# Shaping a minibinder for a DUF6378 domain-containing protein

The target is a DUF6378 domain-containing protein: MTKADKLEISTVLQERSSRYGKFSTHARLAQRLKIVMRGGNSWSRMSDVQQEALEMIAHKIARILNGDPNYDDSWIDIAGYAQLVADELSRKARKLQTTSDELSGAGELE

The starting minibinder: SKSSAADDDADDADDADINEGVDDELLSDDELELRIFRIFRRGAKKDLKTAKEMKKKEPDMADEWGIVINFYKQRIPRLKKKIDALKEKLAQ

Structure prediction before any mutation:
Amino acid sequence: MTKADKLEISTVLQERSSRYGKFSTHARLAQRLKIVMRGGNSWSRMSDVQQEALEMIAHKIARILNGDPNYDDSWIDIAGYAQLVADELSRKARKLQTTSDELSGAGELE
Amino acid sequence: SKSSAADDDADDADDADINEGVDDELLSDDELELRIFRIFRRGAKKDLKTAKEMKKKEPDMADEWGIVINFYKQRIPRLKKKIDALKEKLAQ
Repeated sequence: MTKADKLEISTVLQERSSRYGKFSTHARLAQRLKIVMRGGNSWSRMSDVQQEALEMIAHKIARILNGDPNYDDSWIDIAGYAQLVADELSRKARKLQTTSDELSGAGELE
Repeated sequence: SKSSAADDDADDADDADINEGVDDELLSDDELELRIFRIFRRGAKKDLKTAKEMKKKEPDMADEWGIVINFYKQRIPRLKKKIDALKEKLAQ
């Protein structure tokens, strides 16, 4: 194989990698994560908040995996989105219990 | 329909004042959801700004940053639509 043949083959492989390989970047990582998440049994019955938080988190994961993993804003943002959902769920559970108690008490007084 | 540019400017000011210290136990479900979606949109706008800055700082990664930029440019308007729908619901 001549030096010119090596250079031509390398150029063709680089062009094919550029044409197809760019799909193995942030967008491809995020797309794969979203496909996996949306295939989960619970996805379609999750709230808008839960779905949005997971999609935001998936892009942060893709950023970490395809960039500087020591960039702490991505990790902080993952924790923040997860905490927002956890707090909303805890509040809803407390309000549901309070409403149930009030209806039982209201029925006895009325 | 109304110009959305003026509404966008008003929402930018709202993004700065999302956490007024209102106890989330005092919010209705829709009011809490509105606050959460405003937080999501503020985060997406911050990430868009950062991605634009990083595209300039890292020209050898410009294609990667362009993908991140496009993601948030698409997501921010969708979050705005959800926020506006919640505001309209709460105004009733």

Every structure and binding outcome here comes from a model's predictions, and none has been measured in the lab.

## The loop and the two helices

Step 1 makes L27A and I39V. The binder's L27, in the loop before helix 1, hydrogen bonds through its backbone to target R91, while I39 on helix 1 rests against target L84. The variant is a poorer predicted binder. Both contacts survive and salt bridges appear elsewhere, so the contacts offer no clear explanation.

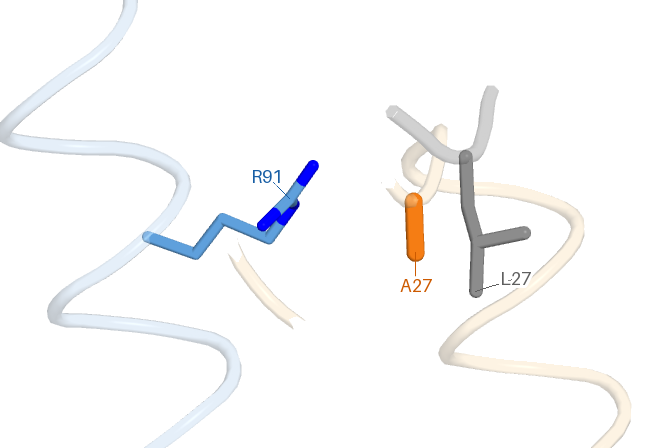
L27A beside target R91, with the old side chain in gray, the new one in orange and the target in blue. These views use one predicted model apiece and draw its polar contacts as dashes; a bond that most other predictions lack is treated as absent in the text.

Step 2 pairs E25P with E64K. In the loop, E25 forms a salt bridge with target R94; on helix 2, E64 hydrogen bonds to target N66 and the backbone of H26. Predicted affinity decreases sharply, and the model cannot place the binder reliably. Proline removes a charge and restricts the backbone, while lysine reverses a charge, so either could be responsible.

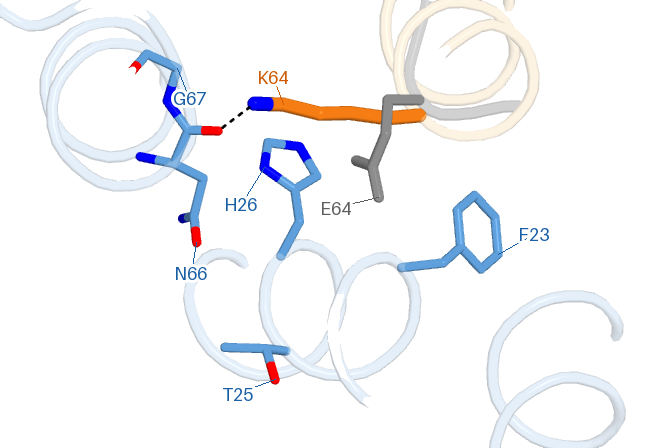
E64K near target F23, H26 and N66.

Step 3 tries F40L and I67V. F40 on helix 1 sits among target V49, E52, A53 and Y81, and I67 on helix 2 touches target A27. The design ranks about level with the current lead, still the starting sequence, and is not kept. L40 holds only E52 and Y81, while V67 keeps A27. A new salt bridge from binder R78 to target E52 may offset the lost packing.

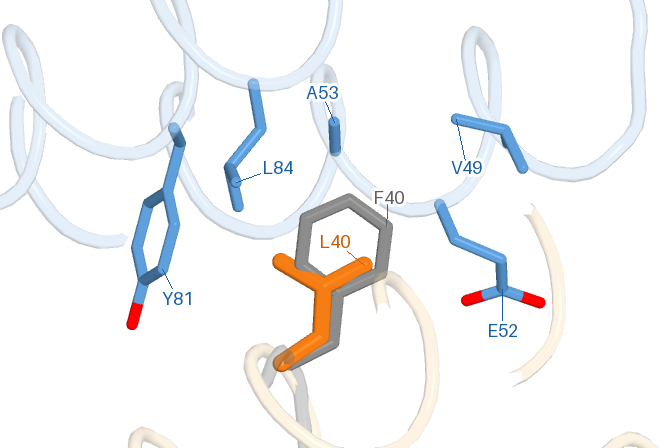
F40L among target V49, E52, A53 and Y81.

Step 4 combines E64R and V68I, replacing the glutamate bonded to target H26 and N66 and a valine that leans on H26. By the model, this design is less likely to bind. R64 reaches target F23 and the backbone of N66, but I68 finds no lasting partner. Losing hold of H26 may be the cost.

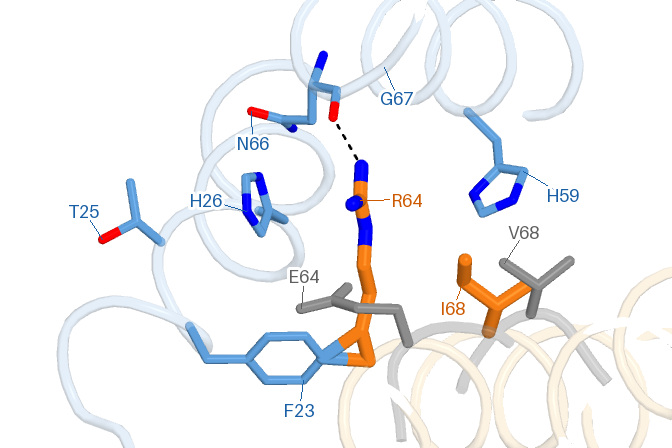
E64R and V68I around target F23, H26 and N66.

Step 5 introduces E33S and W65Y. On helix 1, E33 touches target V49 but lies near D48, another acid; on helix 2, W65 lies against target R63. The result is expected to be a weaker binder. S33 only grazes V49 and E88, and Y65 loses R63. The lost packing probably outweighs any relief from charge repulsion.

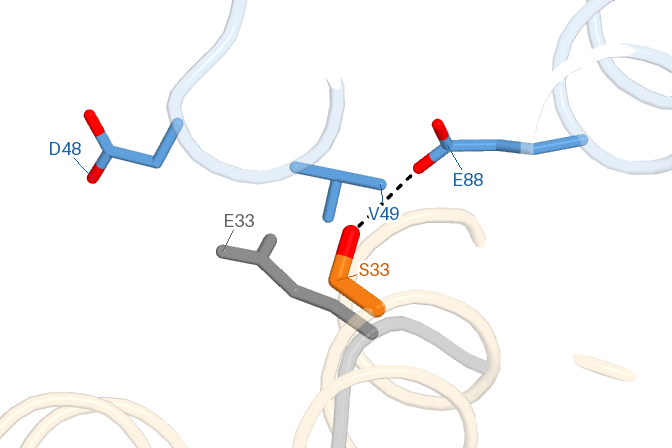
E33S near target D48, V49 and E88.

## Around the target's D48, V49 and E52

Step 6 changes the far end of helix 2 with L79V and K82L. L79 touches target E52, and K82 lies against target D48 and forms a salt bridge with it. The variant ranks lower. V79 still meets E52, and L82 touches both acids but cannot pair with their charges, a likely drawback on such a negative patch.

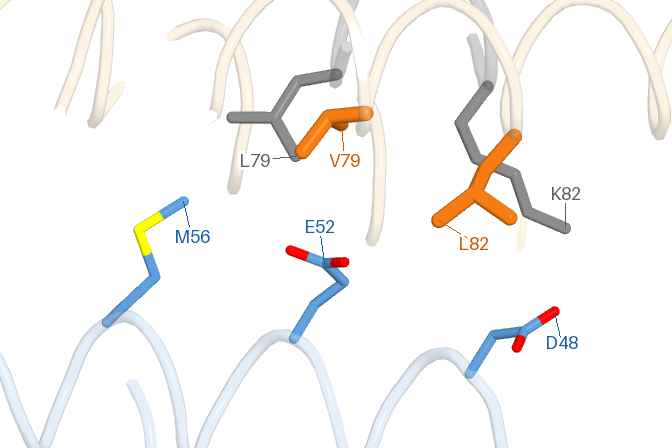
L79V and K82L facing target D48 and E52.

Step 7 makes E33L and I36M on helix 1. Both original residues touch target V49, and I36 also meets E88. The design is a much poorer predicted binder, with no dependable docking arrangement. That leaves no contacts to interpret, though flexible methionine may fill the space less well than branched isoleucine.

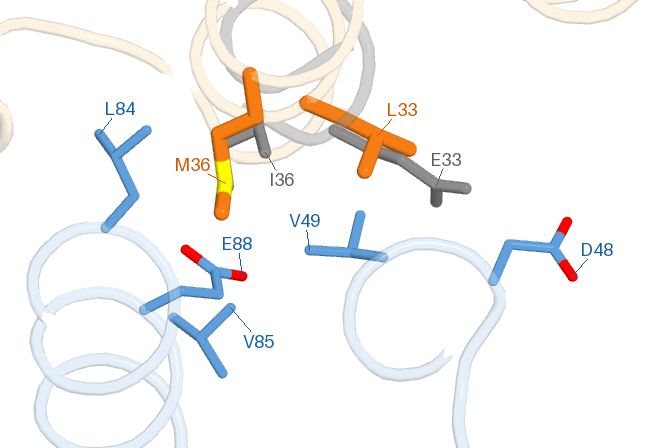
E33L and I36M near target D48, V49 and E88.

In step 8, E25N replaces the salt bridge partner of target R94, and F37K replaces a ring lying across target D48, V49 and E52. Predicted affinity decreases. N25 merely brushes target R91, and K37 bridges to D48 but gives up the ring's packing. The new charge pair apparently cannot cover those losses.

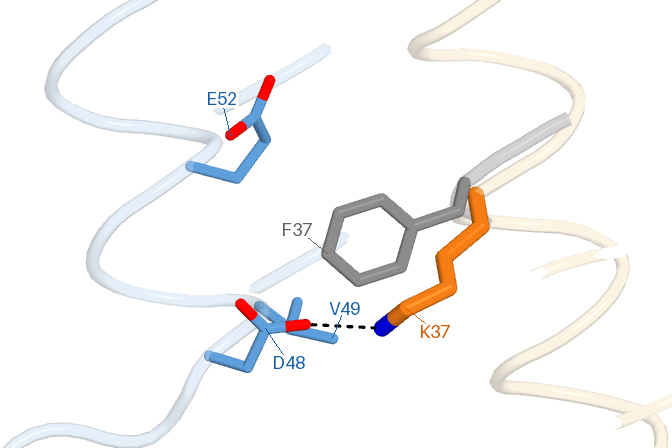
F37K beside target D48, V49 and E52.

## The loop and the start of helix 2

Step 9 tests E64M and F71V. E64 has its hydrogen bonds to target H26 and N66, and F71 rests on target H59. Predicted affinity is essentially unchanged, and the current lead stays. M64 settles against F23 and H26, while V71 still reaches H59. This suggests that nonpolar contact can stand in for the hydrogen bonds at position 64.

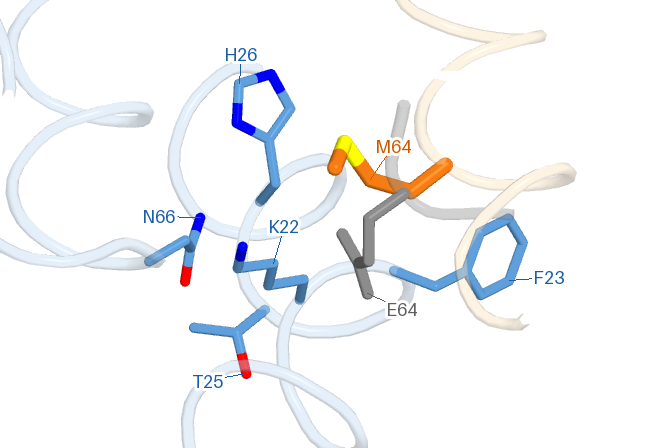
E64M near target F23, H26 and N66.

Step 10 alters the loop with E25Y and S28D. E25 pairs with target R94, whereas S28 only skims target R91 and K95. The variant is less likely to bind, by the model. Y25 makes glancing contact with R91 and R94, as D28 does with K95. Every replacement of E25 so far has accompanied a decline, which suggests its salt bridge matters, although none came alone.

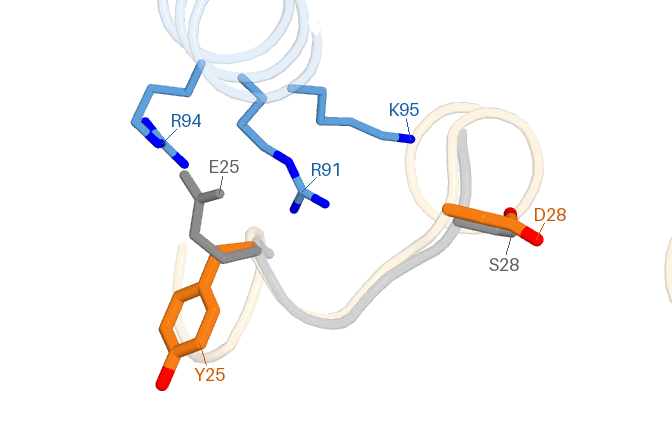
E25Y and S28D opposite target R91, R94 and K95.

Step 11 makes D63K and E64G. D63 has no regular partner on the target, while E64 bonds to target H26 and N66. This design is expected to be a far weaker binder, and no trustworthy complex emerges. Glycine offers no side chain and tends to loosen helices, and lysine is less suited than aspartate to a helix's positively polarized start. Both may contribute.

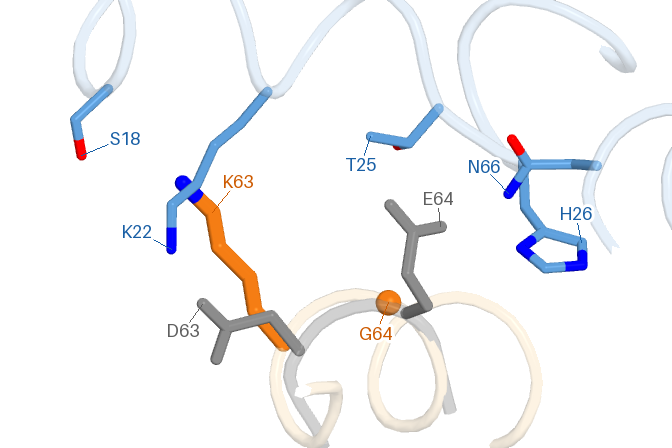
D63K and E64G, laid onto the earlier design's pose, near target K22, H26 and N66.

## The middle of the interface

Step 12 brings G43A and F71W. G43 on helix 1 hardly reaches target Y81, and F71 lies on target H59. The variant is a better predicted binder and becomes the current lead. A43 now sits against Y81, and W71 spans target A27, A30 and H59. Alanine may fill a small gap and steady the helix while the larger ring covers more surface, but their shares cannot be separated.

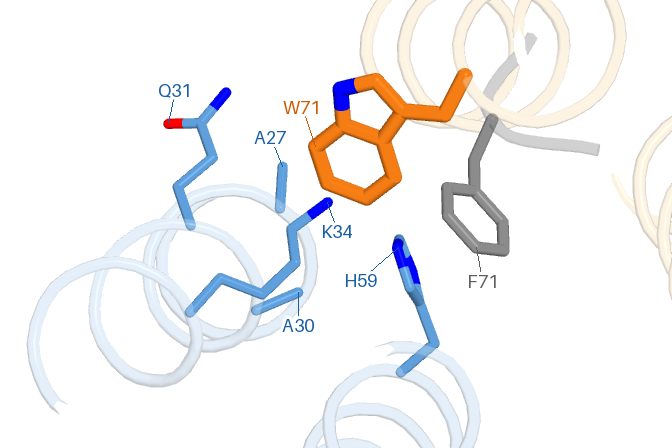
F71W beside target A27, A30 and H59.

Step 13 tries F40M and A43M. F40 occupies the patch formed by target V49, E52, A53 and Y81, and A43 also touches Y81. The design ranks lower than the current lead. M40 keeps A53 and Y81 and adds L84, but loses V49 and E52; M43 extends to target D77. Flexible chains may fit less snugly than a ring beside a methyl group.

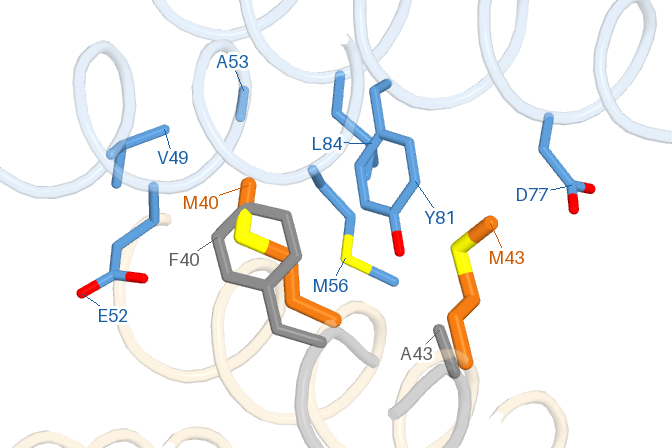
F40M and A43M around target A53, D77, Y81 and L84.

Step 14 pairs L32Q with L79W. L32 lies against target E88 and R91, and L79 against target E52. Predicted affinity decreases steeply. Q32 retains only R91, while W79 touches E52 and M56. Glutamine may be too polar to cover the carbon stems of those charged residues, or tryptophan too bulky, though the contacts hardly explain so large a drop.

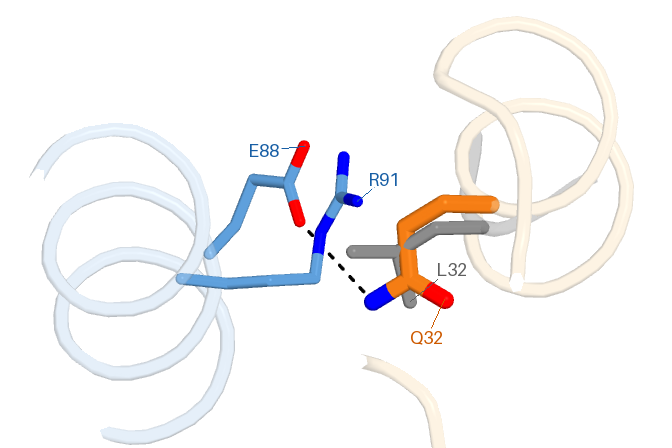
L32Q next to target E88 and R91.

## Helix 2 and the target's A27, R63 and N66

Step 15 makes E64Y and R75K. In the current lead, E64 only brushes target F23 and A27. R75 forms salt bridges with target E52 and E55 but also sits near the positive K34 and R38. By the model, the variant is more likely to bind, and both substitutions carry forward. Y64 rests against target F23 and H26. K75 keeps the bridges, touches M56 and avoids the nearby positive charges. Added packing and reduced repulsion are both plausible reasons.

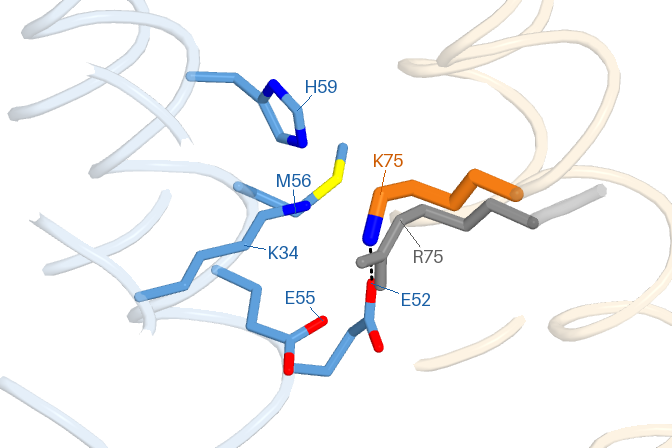
R75K among target K34, E52, E55 and M56.

Step 16 introduces T50D and D63E. T50 on helix 1 makes no consistent target contact, and D63 touches target F23. The design is expected to be a stronger binder and takes over as the current lead. D50 forms a salt bridge with target R63, E63 meets target A27, and the binder's Y64 shifts to target A27, A62 and N66. The new charge pair may help, as may the resettling of helix 2.

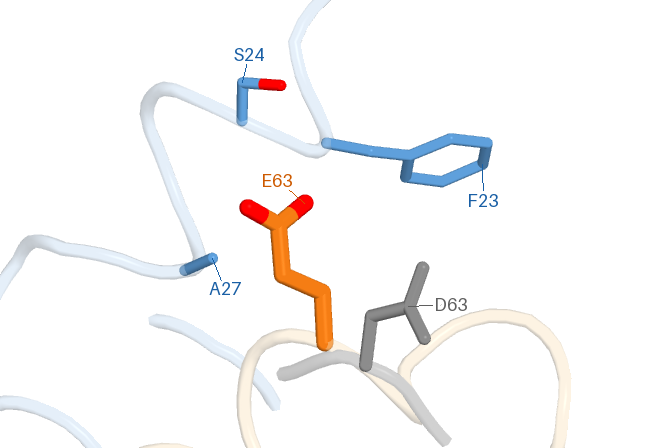
D63E near target F23, S24 and A27, with the old binder laid onto the new pose.

Step 17 combines F37Y and Y64E. F37 lies on target D48 and V49. Y64 contacts target A27, A62 and N66 and hydrogen bonds to the backbone of R63. The variant is a far poorer predicted binder. Y37 touches V49 and bonds to its backbone, but E64 reaches only target T25, and the binder's M61 and E63 lose their contacts. The start of helix 2 seems to slip without the ring, though F37Y may share the blame.

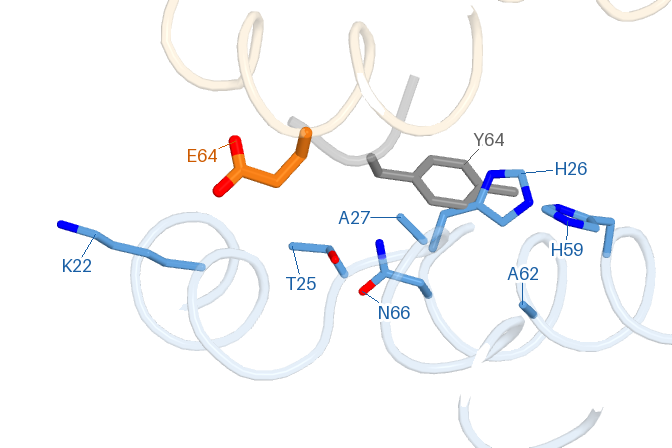
Y64E near target T25, A27, A62 and N66.

Step 18 makes Y64E again, now with L79Y, replacing the same ring at target A27, A62 and N66 and the leucine on target E52. The design ranks lower. Y79 touches and hydrogen bonds to E52, but E64 scarcely reaches A27, and the binder's M61 and E63 again let go. The repeated pattern suggests that Y64 anchors this end of the interface.

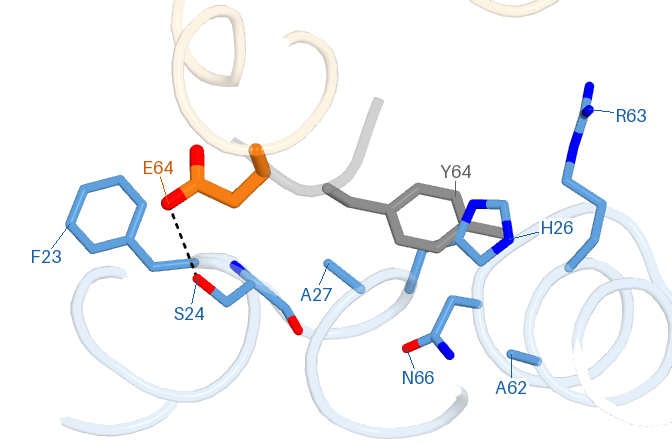
Y64E near target A27, A62, R63 and N66.

## The whole interface

The best design comes from step 16 and carries G43A, T50D, D63E, E64Y, F71W and R75K. It is a far better predicted binder than the start, and the model is confident in its interface.

Its sequence: SKSSAADDDADDADDADINEGVDDELLSDDELELRIFRIFRRAAKKDLKDAKEMKKKEPDMAEYWGIVINWYKQKIPRLKKKIDALKEKLAQ

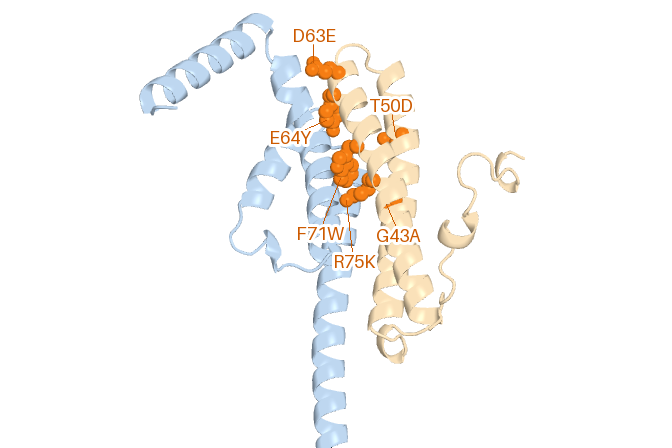
The final complex, with the target in pale blue, the binder in pale orange and side chains that differ from the start as orange spheres.

Since substitutions came in pairs, the preference at any one position is an inference. On helix 1, the predictions favor nonpolar side chains along target V49, Y81, L84 and E88: L32, I36, F37, I39 and F40, followed by a small alanine at 43. Leucine appears tolerable at 40. On helix 2, they favor large aromatics, with Y64 against target A27, A62 and N66, W71 ending up against E55, M56 and H59, and W65 kept on R63. A medium-sized leucine suits position 79.

They also favor matched charges: acids at binder positions 25, 29, 47 and 50 for target R94, R91, K60 and R63, and lysines at 75 and 82 for the target's acidic D48, E52 and E55.

The predictions argue against removing the charge at 25 or 82, trading away the packing at 32, 37 or 65, and adding bulk at 43 or 79. At 64, they disfavor glycine, a positive charge or a return to glutamate. Even E33 seems worth keeping despite its acidic neighbors, perhaps because it also covers target V49.